# Shaping a minibinder against a strand edge and its neighbouring helix

An exposed strand edge needs backbone hydrogen-bond partners, while the hydrophobic patch beside it needs side chains that cover it without stranding nearby charges. A 75-residue minibinder faces both problems on the FAD-binding PCMH-type domain of UDP-N-acetylenolpyruvoylglucosamine reductase from Rhodopseudomonas palustris. All structures and binding outcomes here are computed, and none has been checked by experiment.

Target sequence: VGGPAQALFTPADEDDLGYFLSRLPTEVPMLCIGVGSNLIVRDGGLPGVVIRLAPRGFGDTRADGEIVYAGAAALDKRVAETAAAAKLGGLEFYFGIPGTVGGALRMNAGANGRETKDALIDATAFDRSGNRRVLGNADMQFSYRHSGADPALIFTSARFRGTPA

Starting binder: DSEKMYRRLLDFALDLFGISREEFEESPEIITEEVSVKTYTDSDGNLVVTFEKKKGGRFELTAPPQSPELRKLAN

Computed backbone of the complex, before any changes:
């Protein structure tokens, strides 16, 4: 009945995440949930830390000019809604895609002939040491339903380009 | 092993949230202007320690049941 100890960290924002990662002992295993493919913990849990990126801190979306910003925990359809409200085309394919921006970044999520690679300007991520990284479209190494970006990175936000209507 | 990992994570969390081991061992609940630490048993019978900053993140650590050392923290 007893299982391994489990820890769940829910950072308030990017600064909180970066600080936590910079202090977490390197030998402690880590997994991020809510922003991509996540392991279902079985047999008494994961021996280490699970990081959950919650909407309160990582779920915002907003438009500024032709750019739509979205936190990694924001729903894909929220990106489409934000773009539409700002009269920006090119992002409506996200409306019907279930899941979050973080997942879309990992899977090059797409629908109706368009994919994340067609709209992404860049993504912000943190490495295991807590360093902030910005990955441009090419750095993501997108292919069909795949991203070649380092799986240890934790995506926190993305910027998408829309097209004026 | 799981008890060893739990104690390492507990030490890490205490340090991260500025709570001494002594303070933690003396009270199942610590509430300051900036931090709260609470210890409780969840519905599955697991000991859970929750660390929360008033204007920050939350760290929740679940201990394996039935450990003698961990049962001392629950009492």
């Amino acid at each position: 009945v007893g299982g391994p100890a489990q820890a769940l960290f829910t950072p308030a924002d990017e600064d909180d995440l970066g600080y936590f990662l910079s202090r977490l002992p390197t030998e402690v295993p880590m997994l991020c949930i809510g922003v991509g493919s996540n392991l279902i913990v079985r047999d008494g849990g994961l021996p280490g830390v699970v990081i959950r990126l919650a909407p309160r801190g990582f779920g915002d979306t907003r438009a500024d000019g032709e750019i739509v910003y979205a936190g990694a925990a924001a729903l894909d359809k929220r990106v489409a809604e934000t773009a539409a409200a700002a009269k920006l085309g090119g992002l409506e394919f996200y409306f019907g895609i279930p899941g979050t921006v973080g997942g879309a970044l990992r899977m090059n999520a797409g629908a109706n002939g368009r994919e994340t690679k067609d709209a992404l300007i860049d993504a912000t991520a943190f490495d295991r040491s807590g360093n902030r990284r910005v990955l441009g479209n090419a750095d993501m190494q997108f292919s069909y339903r795949h991203s070649g970006a380092d799986p240890a990175l934790i995506f926190t936000s993305a910027r998408f380009r829309g097209t004026p209507a | 092993d799981s008890e060893k990992m739990y104690r390492r994570l507990l030490d890490f969390a205490l340090d991260l949230f500025g709570i001494s081991r002594e303070e933690f061992e003396e009270s199942p609940e610590i509430i300051t202007e900036e931090v709260s630490v609470k210890t409780y048993t969840d519905s599955d019978g697991n000991l859970v320690v929750t660390f929360e900053k008033k204007k920050g993140g939350r760290f929740e650590l679940t201990a394996p049941p039935q450990s003698p050392e961990l049962r001392k923290l629950a009492n």

The binder's third strand pairs with target Gln6, Leu8 and Thr10, while its first helix lies against target Tyr19, Phe20, Arg23 and the following loop. Each design edits the running best, initially this starting binder.

## 1. Phe12Ile + Lys54Ala

Binder Phe12, in the first helix, touches target Phe20, Arg23, Leu24 and Pro25; loop residue Lys54 has no steady contact. Together, the edits strengthen predicted binding and are carried forward.

Ile12 keeps only target Phe20 and Arg23, and Ala54 grazes target Arg56. Binder Arg8 trades its salt bridge with target Glu27 for a hydrogen bond to the Arg23 backbone, and binder Asp15 hydrogen-bonds to target Tyr19. Either edit could explain the gain.

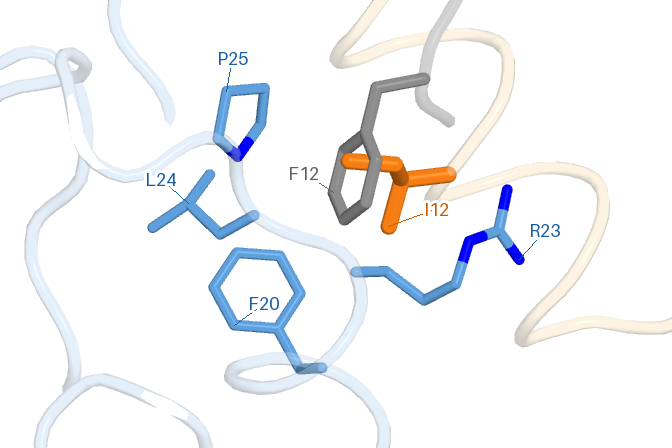
Phe12Ile, old side chain gray and new orange, with target Phe20, Arg23, Leu24 and Pro25 in blue. The close-ups each come from a single predicted structure, whose polar contacts are dashed; the description keeps to bonds found in a majority of the models.

## 2. Ile12Phe

This edit reverts Ile12, which rests on target Phe20 and Arg23. Predicted affinity stays at baseline, so Ile12 remains.

Phe12 regains target Leu24 and Pro25, but both new hydrogen bonds disappear. The two arrangements seem equivalent here, which suggests that Lys54Ala contributes to the earlier gain.

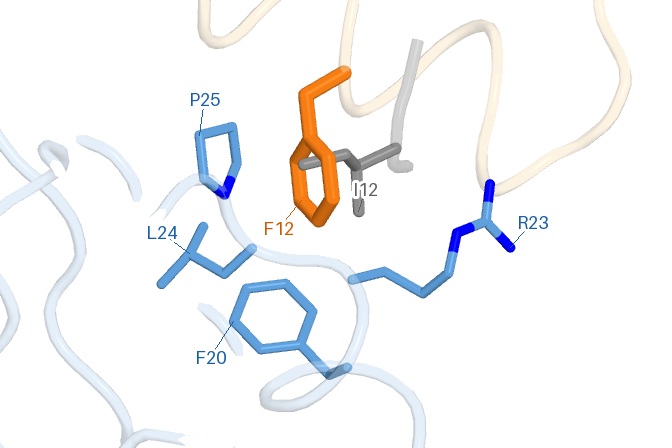
Ile12Phe with target Phe20, Arg23, Leu24 and Pro25.

## 3. Arg58Gln + Leu61Asn

On the binder's third strand, Arg58 pairs its backbone with target Thr10, and Leu61 brushes target Gln6 and Ala7. This design's modelled affinity is far lower than the running best's.

No reliable bound arrangement emerges, so contacts cannot explain the loss. Asparagine, polar and a poor strand former, may unsettle the pairing strand, but neither edit is isolated.

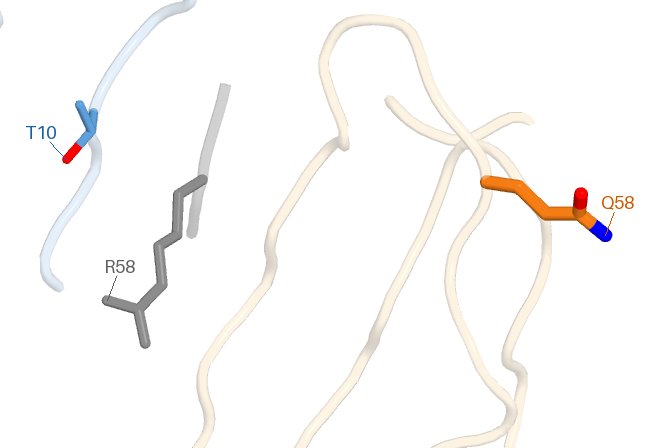
Arg58Gln with target Thr10, the variant overlaid on the earlier pose.

## 4. Ile12Tyr

A phenol ring replaces the branched side chain against target Phe20 and Arg23. Binding is predicted to weaken.

Tyr12 touches the same residues as phenylalanine and adds a hydrogen bond to the target Phe20 backbone. Since phenylalanine is tolerated in this background, the hydroxyl may cost more to strip of water than its bond repays.

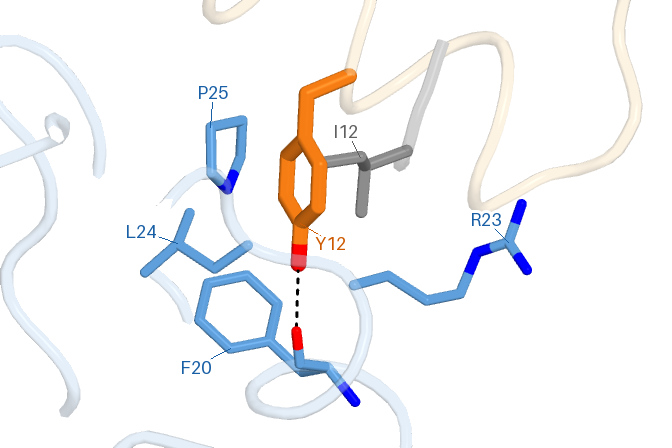
Ile12Tyr with target Phe20, Arg23, Leu24 and Pro25.

## 5. Glu60Arg + Pro64Leu

Binder Glu60 pairs with target Leu8, and loop residue Pro64 lies on target Gly2 and Gly3. Expected binding is on par with the running best, which stands.

Arg60 preserves the pairing, and Leu64 keeps target Gly2. The charge reversal is probably tolerated because position 60 binds through its backbone.

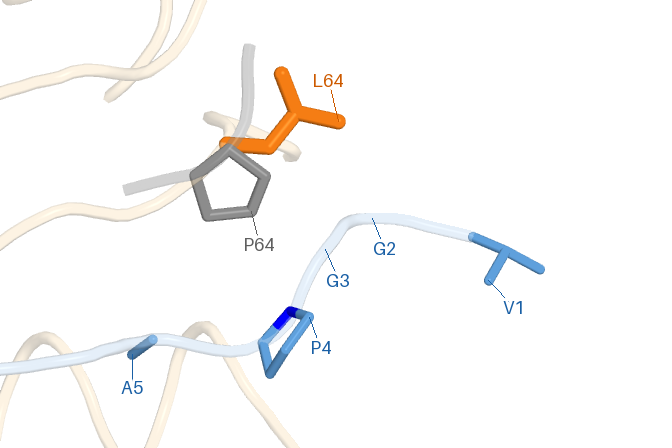
Pro64Leu with target Val1 through Ala5.

## 6. Arg8Asn

Binder Arg8, in the first helix, touches target Pro25 and hydrogen-bonds to the Arg23 backbone, close to that residue's positive charge. The edit leaves predicted binding as it is and is not kept.

Asn8 only skims target Pro25, while binder Ala54 and Lys55 gain backbone hydrogen bonds to target Arg56. These bonds and reduced repulsion may offset the lost contacts.

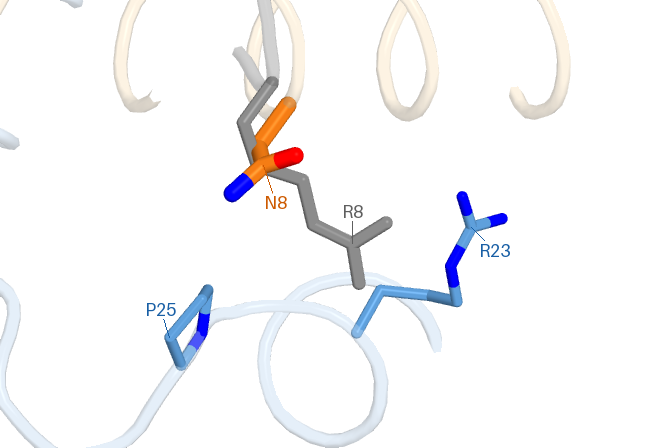
Arg8Asn with target Arg23 and Pro25.

## 7. Ala54Val + Gly57Tyr

Binder Ala54 grazes target Arg56, and Gly57, on the third strand, lightly meets target Thr10, Pro11, Ala12 and Asp16. Against the running best, the edits lower computed affinity.

Tyr57 leans on target Phe9 and Asp16, but Val54 has no steady contact and binder Ile12 loses target Phe20. Extra bulk around this loop may disturb how the helix sits.

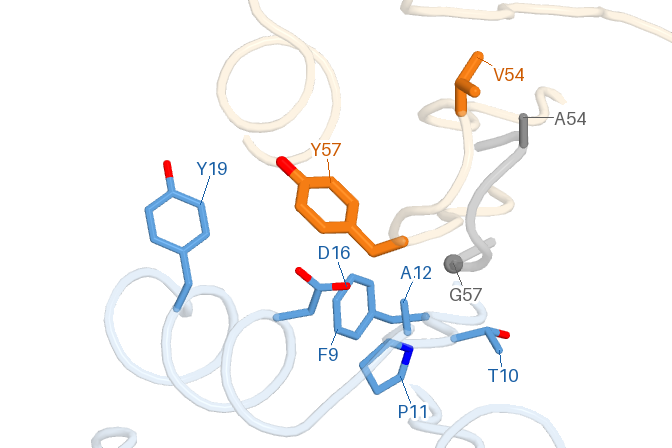
Ala54Val + Gly57Tyr with target Phe9 through Ala12, Asp16 and Tyr19.

## 8. Asp15Leu + Asn46Tyr

Helix residue Asp15 hydrogen-bonds to target Tyr19 and forms a salt bridge with target Arg23; Asn46, on the second strand, has no steady contact. Predicted affinity is similar, and neither edit is kept.

Leu15 rests on target Arg23, Tyr46 meets target Arg42, and binder Arg8 bridges to target Glu27 again. These contacts plausibly balance the lost ones.

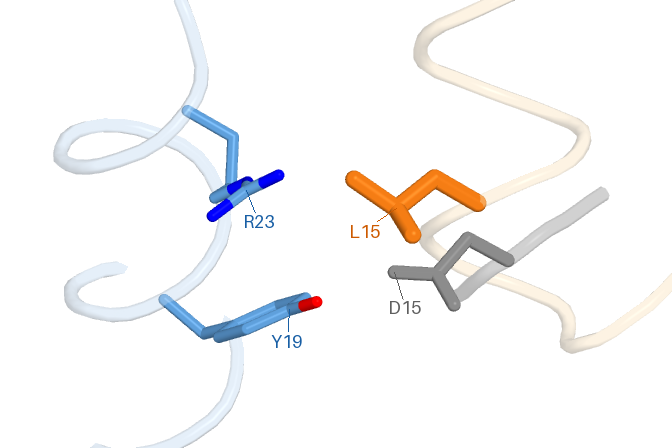
Asp15Leu with target Tyr19 and Arg23.

## 9. Ala74Ile

Ala74, in the binder's third helix, makes no lasting target contact. Modelled binding improves, giving a new running best.

Ile74 makes none either. Elsewhere, binder Ala54 and Lys55 gain backbone hydrogen bonds to target Arg56, though these also appear in design 6 without net benefit. The contacts leave the gain unexplained; better packing within the binder is one possibility.

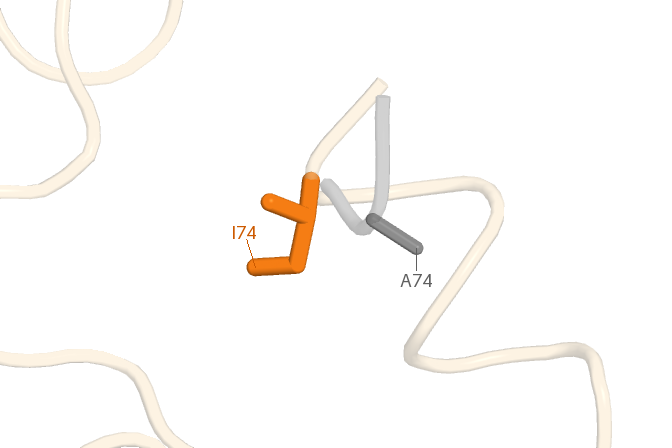
Ala74Ile, the old binder overlaid on the new pose, with no target residue near enough to draw.

## 10. Leu16Ile + Arg58Tyr

Binder Leu16, in the first helix, touches target Phe9 and Tyr19, while Arg58 pairs with target Thr10. Predicted binding is better than the running best's, and both edits are carried forward.

Ile16 additionally reaches target Asp16 and Phe20, and binder Leu9 also meets Phe20. Tyr58 keeps the pairing and lies against target Leu8. Fuller hydrophobic coverage probably helps, though each edit's share is unknown.

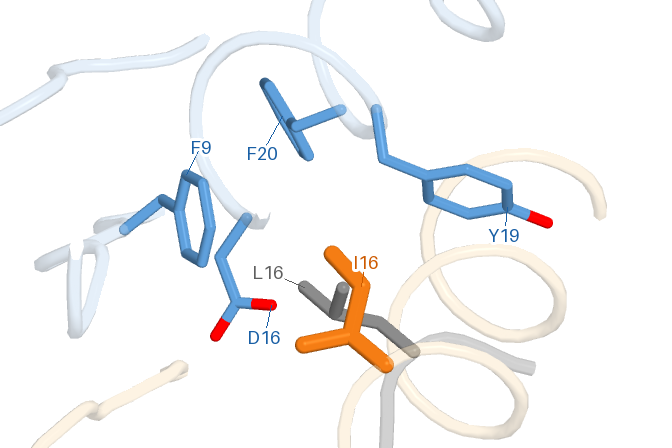
Leu16Ile with target Phe9, Asp16, Tyr19 and Phe20.

## 11. Ile12Phe + Tyr58Arg

Binder Ile12 touches target Phe20 and Arg23, and Tyr58 covers target Leu8. Reverting both greatly weakens predicted binding.

Phe12 adds target Leu24 and Pro25, but Arg58 keeps only its backbone pairing, and binder Leu9 leaves target Phe20. Uncovering target Leu8 is one likely cost.

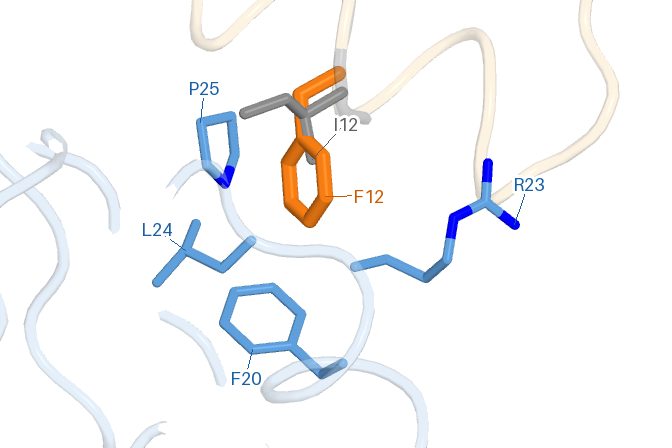
Ile12Phe with target Phe20, Arg23, Leu24 and Pro25, the old binder overlaid on the new pose.

## 12. Tyr58Arg + Pro65Ala

Binder Tyr58 engages target Leu8 and Thr10, whereas loop residue Pro65 has no steady contact. Computed affinity falls far below baseline.

Arg58 again gives up target Leu8, Ala65 gains no contact, and binder Ile16 loses target Phe9 and Asp16. A large loss with Ile12 intact points toward position 58, although removing proline could also matter.

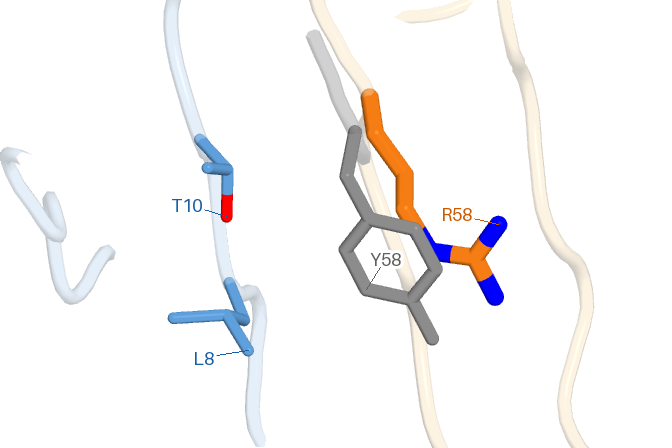
Tyr58Arg with target Leu8 and Thr10.

## 13. Ile12Phe + Phe17Tyr

In the binder's first helix, Ile12 meets target Phe20 and Arg23, while Phe17 has no steady contact. This design's predicted affinity is lower.

Tyr17 just reaches target Phe9. Phe12 extends to target Leu24 and Pro25, and binder Leu9 exchanges target Phe20 for Val28. The ring tolerated in design 2 may fit the repacked helix less well.

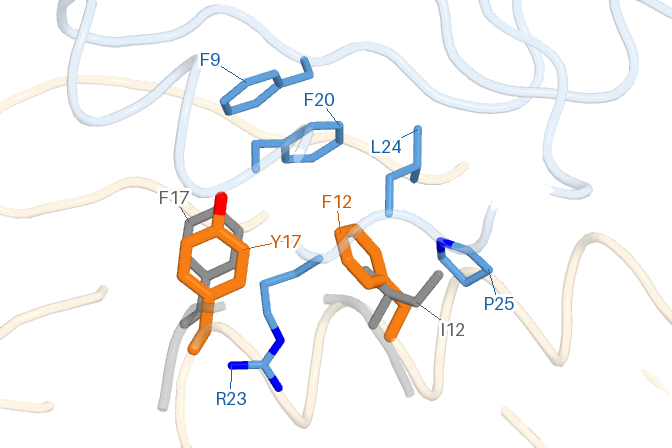
Ile12Phe + Phe17Tyr with target Phe9, Phe20, Arg23, Leu24 and Pro25, the old binder overlaid on the new pose.

## 14. Tyr58Arg + Ala63Gly

On the binder's third strand, Tyr58 engages target Leu8 and Thr10, and Ala63 has no lasting contact. Binding is predicted to be much weakened.

The binder shifts, Arg58 loses target Leu8, and Gly63 finds no steady partner. Lost ring packing and a more flexible strand could both contribute.

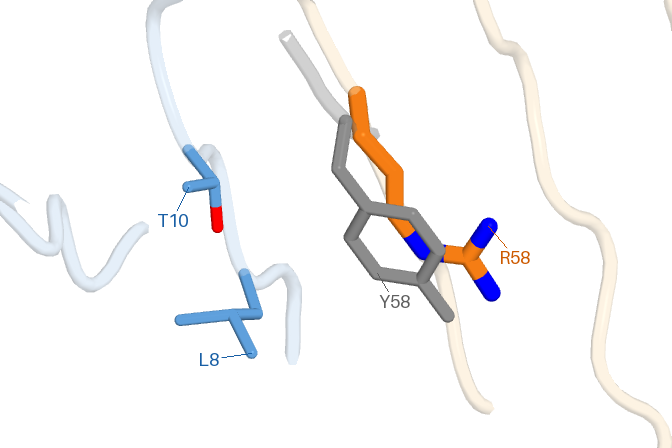
Tyr58Arg with target Leu8 and Thr10.

## 15. Ile12Phe + Ala63Gly

These edits enlarge Ile12, against target Phe20 and Arg23, and trim Ala63, which lacks a steady contact. Expected binding is far worse than the running best's.

Phe12 adds target Leu24 and Pro25, and Gly63 grazes target Ala5, but binder Leu9 loses target Phe20 and Val49. Disturbed helix packing or a looser strand may be costly even with Tyr58 present.

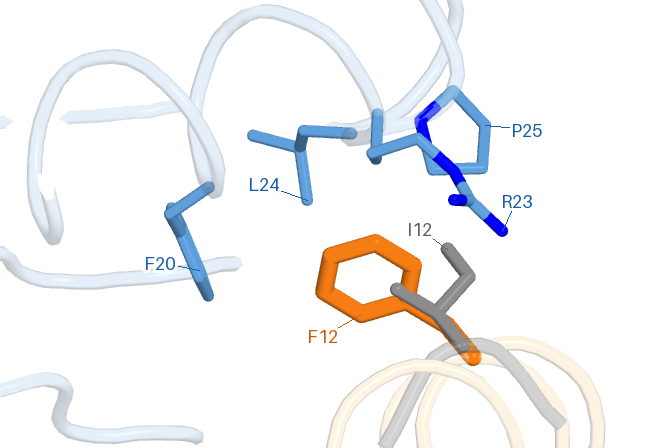
Ile12Phe with target Phe20, Arg23, Leu24 and Pro25, the old binder overlaid on the new pose.

## 16. Arg8Ile + Ile12Phe

Binder Arg8 contacts target Pro25 and the Arg23 backbone, while Ile12 meets target Phe20 and Arg23. The pair weakens modelled binding.

The binder shifts, Ile8 keeps only target Pro25, and Phe12 spreads onto target Leu24 and Pro25. Binder Leu9 again loses target Phe20 and Val49, possibly displaced by the ring.

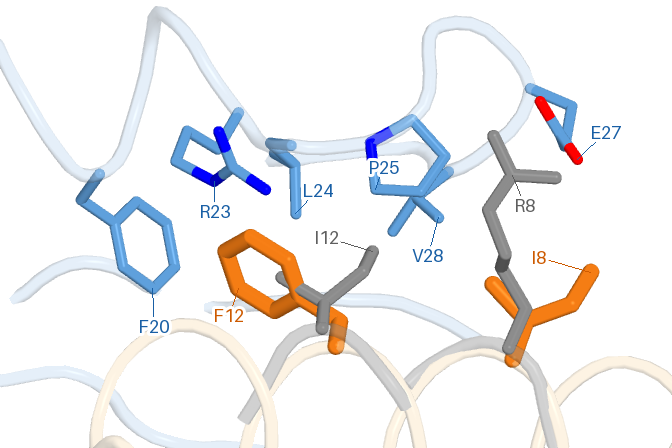
Arg8Ile + Ile12Phe with target Phe20, Arg23, Leu24, Pro25, Glu27 and Val28, the old binder overlaid on the new pose.

## What the predictions favor

Design 10 is the overall best, with far better predicted binding than the start. It carries Phe12Ile + Leu16Ile + Lys54Ala + Arg58Tyr + Ala74Ile.

Final binder: DSEKMYRRLLDIALDIFGISREEFEESPEIITEEVSVKTYTDSDGNLVVTFEKAKGGYFELTAPPQSPELRKLIN

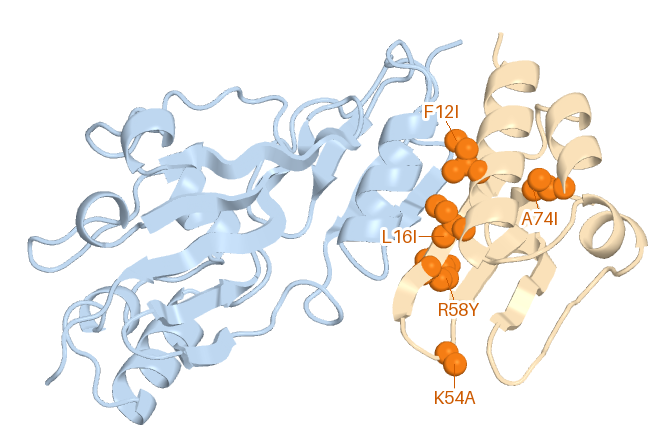
The final complex, target pale blue and binder pale orange, with side chains that differ from the start as orange spheres.

The predictions favor a strand whose positions 58, 60 and 62 pair with target Thr10, Leu8 and Gln6. Nonpolar surfaces accompany this pairing: binder Tyr58 on target Leu8, Phe59 on target Ala7, Phe9 and Phe20, and Leu61 on target Ala7.

On the binder's helix, they favor aliphatic Leu9, Ile12 and Ile16 gathered around target Phe20. They also favor isoleucine at binder position 74 and, probably, a small residue at 54, near target Arg56. Binder positions 8, 15, 60 and 64 appear more tolerant.

The predictions disfavor tyrosine at binder position 12. On the evidence of paired edits only, they also argue against added bulk at 54 and 57, asparagine at 61, glycine at 63, giving up Tyr58, and restoring Phe12 once the final packing is in place.